Client: A tryptophan lies among the strands of my target, competence/damage-inducible protein CinA from Atopobiaceae, and an 80-residue minibinder rests against it. The target sequence, possibly a single domain, is: MFSEEVLKEAQSVISDALASGITVASAESCTGGLVAGALTAISGSSSVLKGSVVSYTIEIKQKVLGVSKDIFDEPSLGAVSEPCAAQMASGVRDVIGSDIAVSVTGIAGPTGEEPGKPVGTVWFGINSKNFTHTVCKHFSGNREQVREAAVLQALQLIHEAIVKA

The starting binder is: SEELKRLLKIVIELIEIAANKKLSEEEIKKIKEIADKIMDILNKLPYDLSKEEAKLRSMSQEYIPMTMWFLQKQERELKQ

Modelled complex:
């Protein structure tokens, strides 16, 4: 069940995407499919969301989304990093064939912090034919709060990308 | 791009403070607020940055979580 704020943003995404004829995909890790879930909670979403990939493991990020092995070989990078988020977004846009794609990869907690990456660190990618953009956030709160904040941020990024298109 | 170089310098100073100085609870809160504001600025930069500007942005974005990580370590020590 999604908060009023998340559903409101999802509605805005669906409405504006329908008006512009834009399709969307998501590549999710820590959000576990909740970005897609928030979008599909909105009537008319089947014309907007083409599909999603929940790439929870490194293997699936590589195999399905084509994220470069080099990212995972670099101790300072890994799954929760700018280049991983960027490649997840471009990878899912390619695999699904959408106009815009968002990616989410991060540390929702309560465990899993890495040196230099505390619990609550979440990277986002947003990709279209014309650009790749990345966002990093550090969210406070427990696992549920971090995941919900990440869903809202992902929806806002999709919405911004639709408006800039 | 000179502004992005200055911003990166500030972010590096934040890491150095968080890693190397004993901080009070109030100082930790203040540095978190500054780091959050800088991250917001970085996230809102235009999508059409030059290659050099994008690299400076990317480096700065990576350093903010490092700052937070050091601050969380200090918070845990204060609770001891």

Consultant: That is the target's Trp123, in a site made mostly of strands and a proline- and glycine-rich loop. The binder meets it with helices 2 and 3 and the loop between them. Every structure and outcome here is predicted by a model, not measured. Each round mutates the incumbent, the best binder so far.

Client: What does Met66Phe do in helix 3?

Consultant: It is computed to be strongly unfavorable. The ring lies against the target's Pro115 and Gly116, but the backbone hydrogen bond to Gly116 disappears, and the binder's Gln72 loses the target's Pro118 and His138. A rigid ring may suit this loop less than flexible methionine.

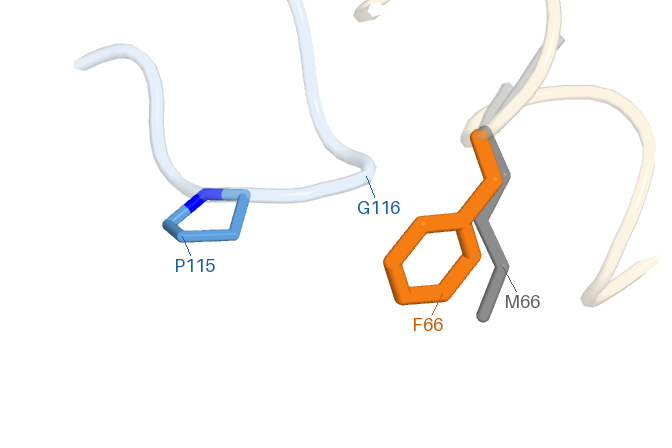
Met66Phe beside target Pro115 and Gly116, with the old side chain gray, the new one orange and target residues blue. Here and below, any dashes link polar atoms that lie close in one sampled model; only those that persist from model to model count as bonds in the text.

Client: And Gln61Phe + Trp69Tyr, in the same helix?

Consultant: The pair badly underperforms in silico, leaving no reliable binding geometry. Gln61 normally rests on the target's Trp123, and Trp69 covers its Pro115, Gly116 and Pro118. Tyrosine offers those prolines less surface, though either mutation could be responsible.

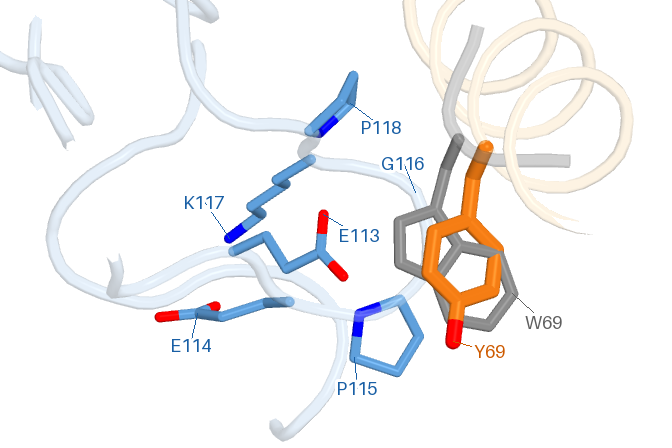
Trp69Tyr with target residues Glu113 through Pro118.

Client: What about Asn43Gln + Gln61Glu?

Consultant: They are expected to reduce affinity sharply, and the binder's placement becomes uncertain. Asn43, in helix 2, hydrogen-bonds to the target's Cys136 backbone and touches Val135; a longer amide might overshoot. Glu61 could also repel the target's Glu82.

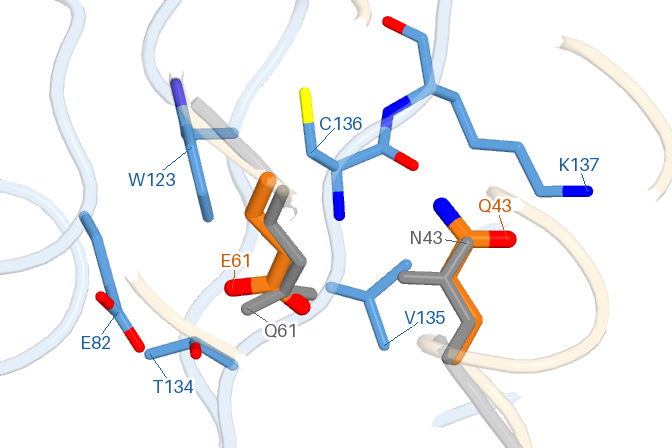
Asn43Gln + Gln61Glu overlaid on the earlier pose, near target Glu82, Trp123 and Cys136.

Client: How does Met39Ile + Gln72Tyr fare?

Consultant: It is predicted to be very harmful, with no dependable complex. Met39, in helix 2, lies against the target's Cys136, while Gln72, in helix 3, hydrogen-bonds to its His138. Branching or bulk may spoil those fits.

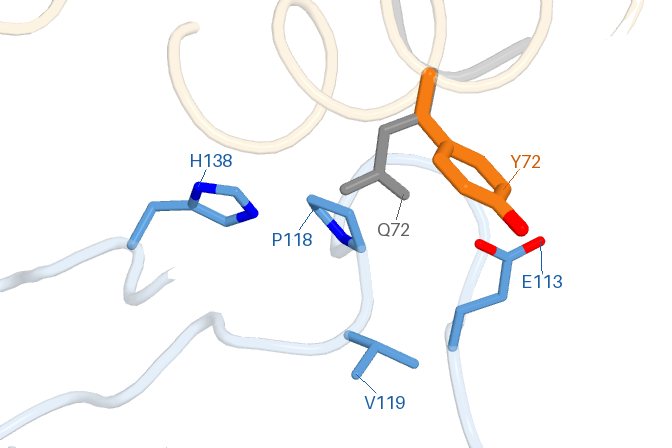
Gln72Tyr overlaid on the earlier pose, near target Pro118, Val119 and His138.

Client: And Met39Trp + Arg57Leu?

Consultant: This is computed to be highly unfavorable, and no clear arrangement emerges. Leucine cannot make the hydrogen bonds from Arg57, in helix 3, to the target's His133 and Thr134. Tryptophan may also crowd the target's Cys136.

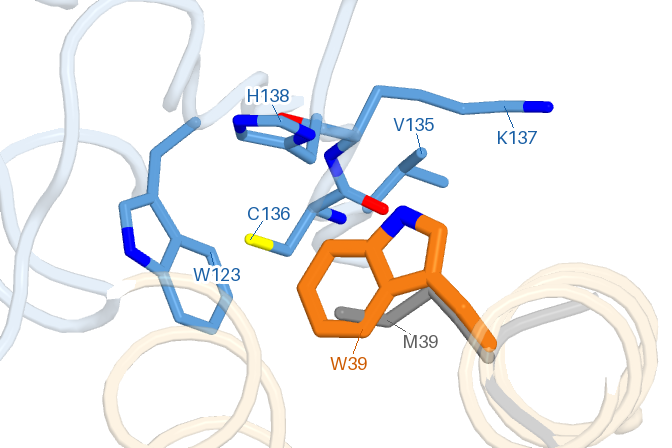
Met39Trp overlaid on the earlier pose, near target Val135, Cys136 and Lys137.

Client: What happens with Pro65Arg alone?

Consultant: It is predicted to be severely deleterious, leaving the docking unresolved. Compact Pro65, in helix 3, sits against the target's Thr121, and I infer that a long, charged side chain fits poorly there.

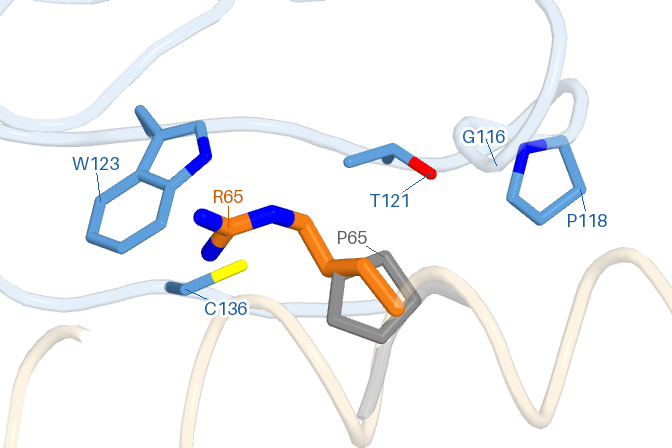
Pro65Arg overlaid on the earlier pose, near target Gly116, Thr121 and Trp123.

Client: And Tyr47Glu, in the connecting loop?

Consultant: Affinity is expected to fall steeply, with no trustworthy placement. Tyr47 nestles among the target's Ile126, Phe131, His133 and Lys164. This largely hydrophobic patch probably suits a ring much better than a carboxylate.

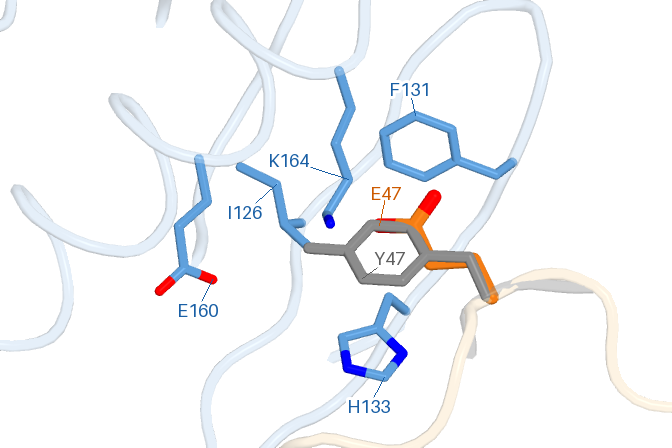
Tyr47Glu overlaid on the earlier pose, near target Ile126, Phe131, His133 and Lys164.

Client: What of Met39Ile + Met66Gln?

Consultant: The variant falls far behind in silico and finds no convincing orientation. It replaces the methionines facing the target's Cys136 and Gly116. Isoleucine's shorter reach or glutamine's polarity could be the cause.

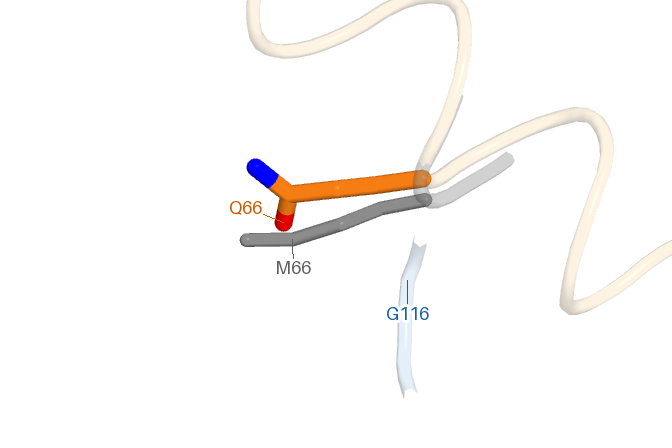
Met66Gln with target Gly116.

Client: How about Leu45Val + Pro65Ala?

Consultant: Together they are predicted to be neutral, so the incumbent stays. Loop position 45 still only grazes the target's His133, and Ala65 touches its Gly116 instead of Thr121. The binder's Asp40 gains a salt bridge to the target's Lys137, while Tyr47 slides toward target Thr132 and Thr134. Gains and losses may cancel.

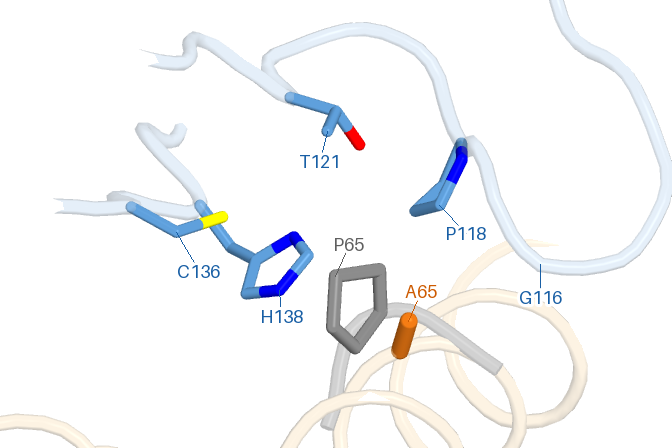
Pro65Ala near target Gly116, Thr121 and His138.

Client: And Asn43Leu + Gln61Ile?

Consultant: That is predicted to be very harmful, with the binding mode undetermined. Leucine lacks the amide that bonds to the target's Cys136 backbone, and branched isoleucine may sit awkwardly on its Trp123.

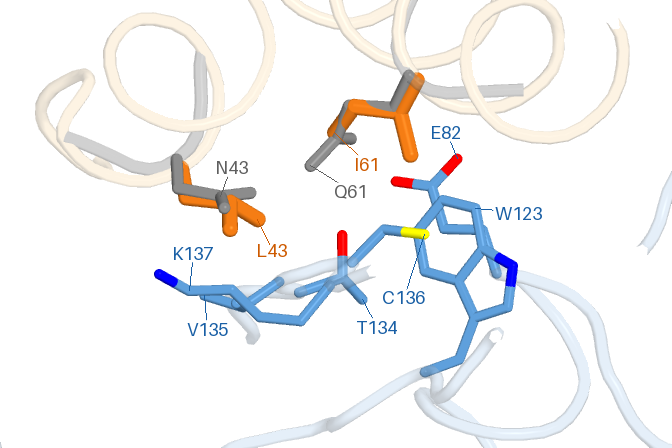
Asn43Leu + Gln61Ile overlaid on the earlier pose, near target Trp123, Val135 and Cys136.

Client: What does Met68Phe do in helix 3?

Consultant: It is expected to enhance affinity and becomes the incumbent. Like methionine, phenylalanine leans on the target's His138, and a flat ring plausibly matches the imidazole better. The binder's Gln72 loses the target's Pro118 and His138, as with Met66Phe, so that loss alone seems not to explain the earlier decline.

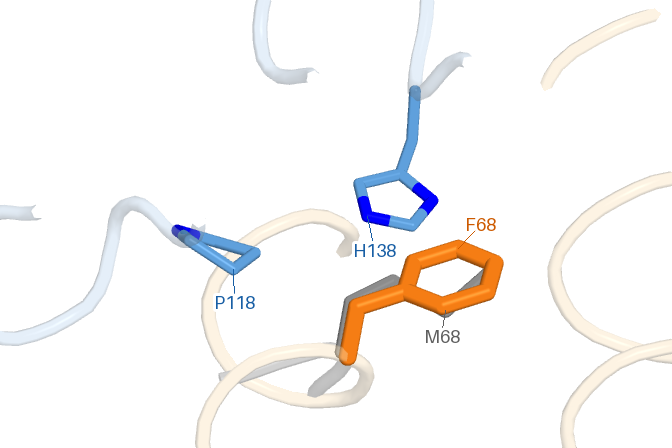
Met68Phe beside target Pro118 and His138.

Client: And Met39Val + Asn43Val?

Consultant: The combination is computed to be strongly unfavorable, yielding no credible complex. Valine shortens the reach toward the target's Cys136 and cannot replace the Asn43 side-chain hydrogen bond. It is also a poor helix former.

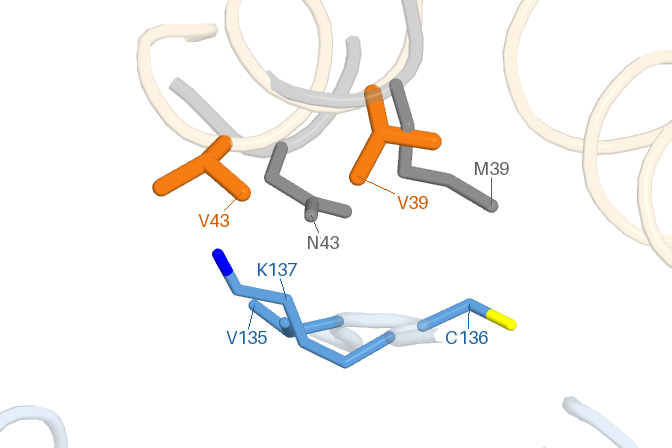
Met39Val + Asn43Val overlaid on the earlier pose, near target Val135, Cys136 and Lys137.

Client: What about Leu45Met + Pro65Asn?

Consultant: This pair outperforms the incumbent in silico, and both are kept. Met45 merely brushes the target's His133, while Asn65 trades its Thr121 for contact and a hydrogen bond with His138. The binder's Arg57 forms a salt bridge with the target's Glu82, and binder Glu62 no longer crowds that like charge, although Met66 loses its backbone bond. The small amide looks useful, but its share is not isolated.

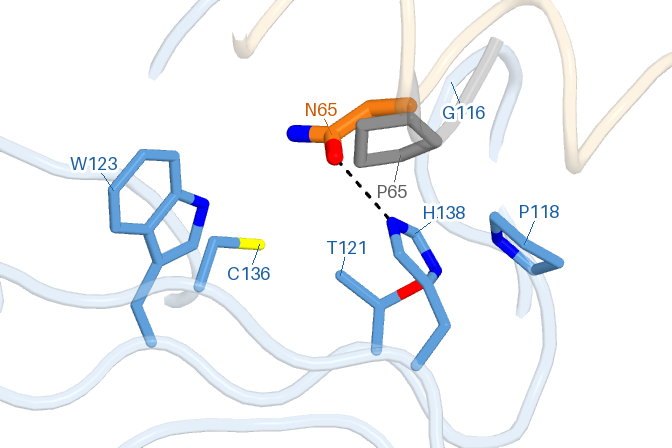
Pro65Asn near target Gly116, Thr121 and His138.

Client: How does Tyr47Met + Glu62Ser turn out?

Consultant: It is predicted to be markedly deleterious, although the binder's Gln72 gains a hydrogen bond to the target's Val119 backbone. Met47 keeps the target's Phe131 and His133 but loses Lys164, and Ser62 gives up a faint touch on its Trp123. I suspect the missing ring, given Tyr47Glu.

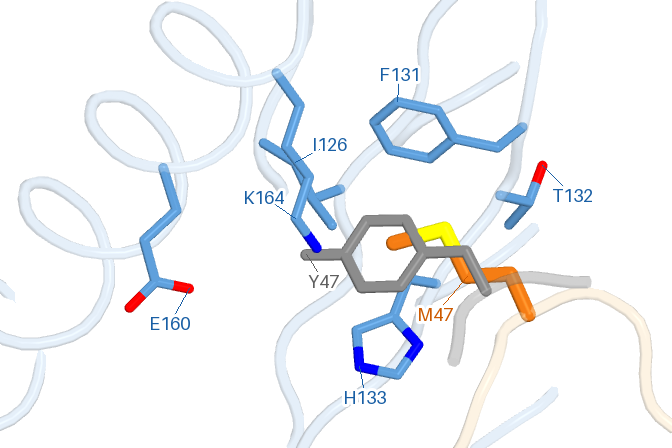
Tyr47Met near target Phe131, His133 and Lys164.

Client: And Glu62Met + Arg76Lys, both in helix 3?

Consultant: They are predicted to be harmless but no gain, so neither is kept. Lysine preserves arginine's salt bridge to the target's Glu113, and Met62 makes no lasting contact. Either positive side chain appears adequate at 76.

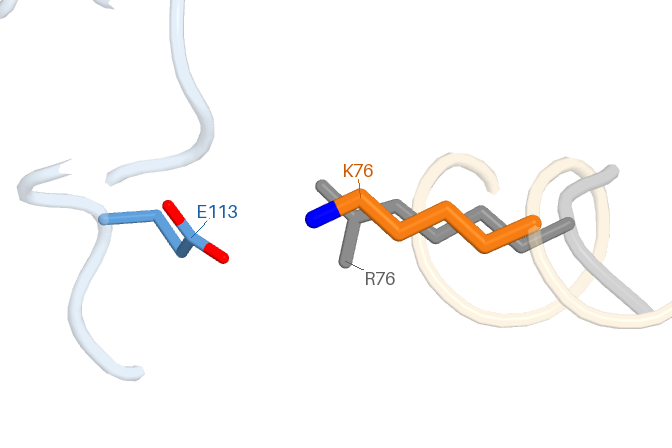
Arg76Lys with target Glu113.

Client: What about Met66Ala + Arg76Asp?

Consultant: These are expected to reduce affinity. Alanine scarcely reaches the target's Gly116, and aspartate forfeits the salt bridge to its Glu113. The binder's Lys73 takes over that pairing, perhaps softening the loss.

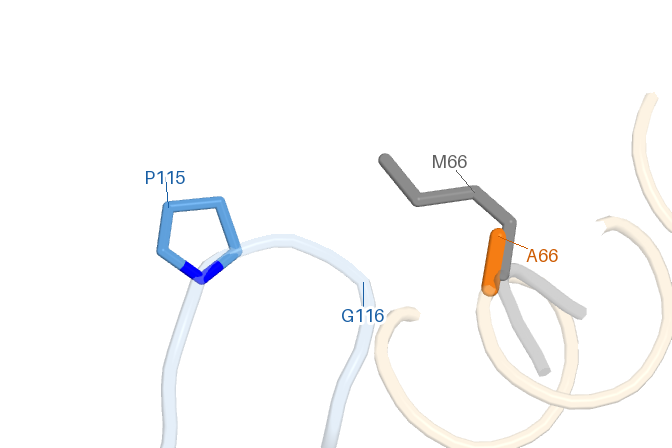
Met66Ala beside target Pro115 and Gly116.

Client: And Ile15Met + Gln61Arg?

Consultant: The pair is predicted to be beneficial and is carried forward. Position 15, in helix 1, stays clear of the target. Arg61 keeps the contact with the target's Trp123 and takes over from the binder's Arg57 a salt bridge to target Glu82 and hydrogen bonds to Thr134. Binder Asn65 and Gln72 also gain the target's Gly116 and Val119, respectively. Arginine's long stem and charged tip plausibly explain the gain, though Met15 may contribute.

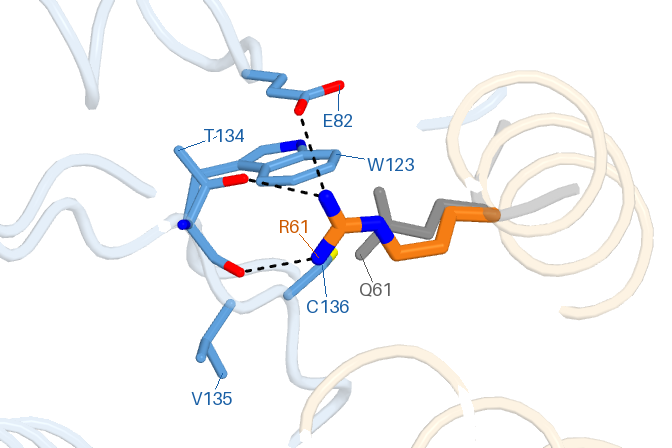
Gln61Arg near target Glu82, Trp123 and Thr134.

Client: What does Met45Tyr + Arg57Phe do?

Consultant: It is computed to be strongly unfavorable. Met45 only skims the target's His133, and Arg57 its Glu82 and His133, while neither replacement holds any contact. Such small losses do not explain so large a drop.

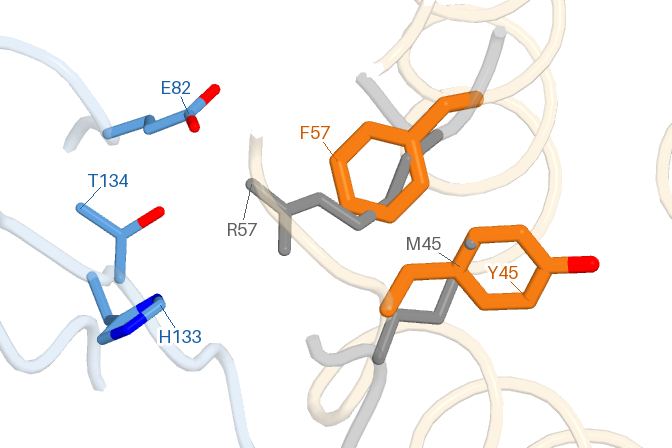
Met45Tyr + Arg57Phe near target Glu82, His133 and Thr134.

Client: Which design is best overall?

Consultant: The one carrying Ile15Met + Leu45Met + Gln61Arg + Pro65Asn + Met68Phe, which far outperforms the start in silico and has a confidently modelled interface. Its sequence is: SEELKRLLKIVIELMEIAANKKLSEEEIKKIKEIADKIMDILNKMPYDLSKEEAKLRSMSREYINMTFWFLQKQERELKQ

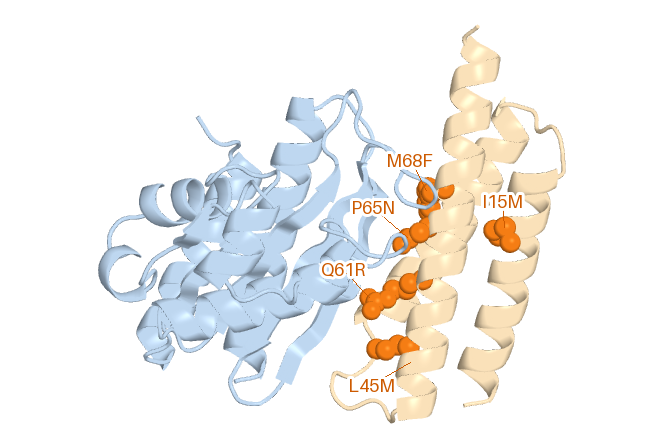
The final complex, with the target pale blue, the binder pale orange and side chains that differ from the start as orange spheres.

Client: So what does this target want from a binder?

Consultant: Along the target's strands, the predictions favor binder Met39 and Asn43 at Cys136, Tyr47 on the Phe131 patch, and Arg61 spanning Trp123, Glu82 and Thr134. At the target's His138, they favor an aromatic ring at binder position 68 and a small amide at 65. Along the target's loop, they favor binder Met66 at Gly116, Trp69 over the prolines, Gln72 by Val119, and a positive charge at 76 for Glu113.

They disfavor phenylalanine at 66, arginine at 65 and glutamate at 47. With less certainty, since these mutations came in pairs, they also argue against acids at 61 or 76, hydrophobic replacements for Arg57, and changing Met39, Asn43 or Trp69.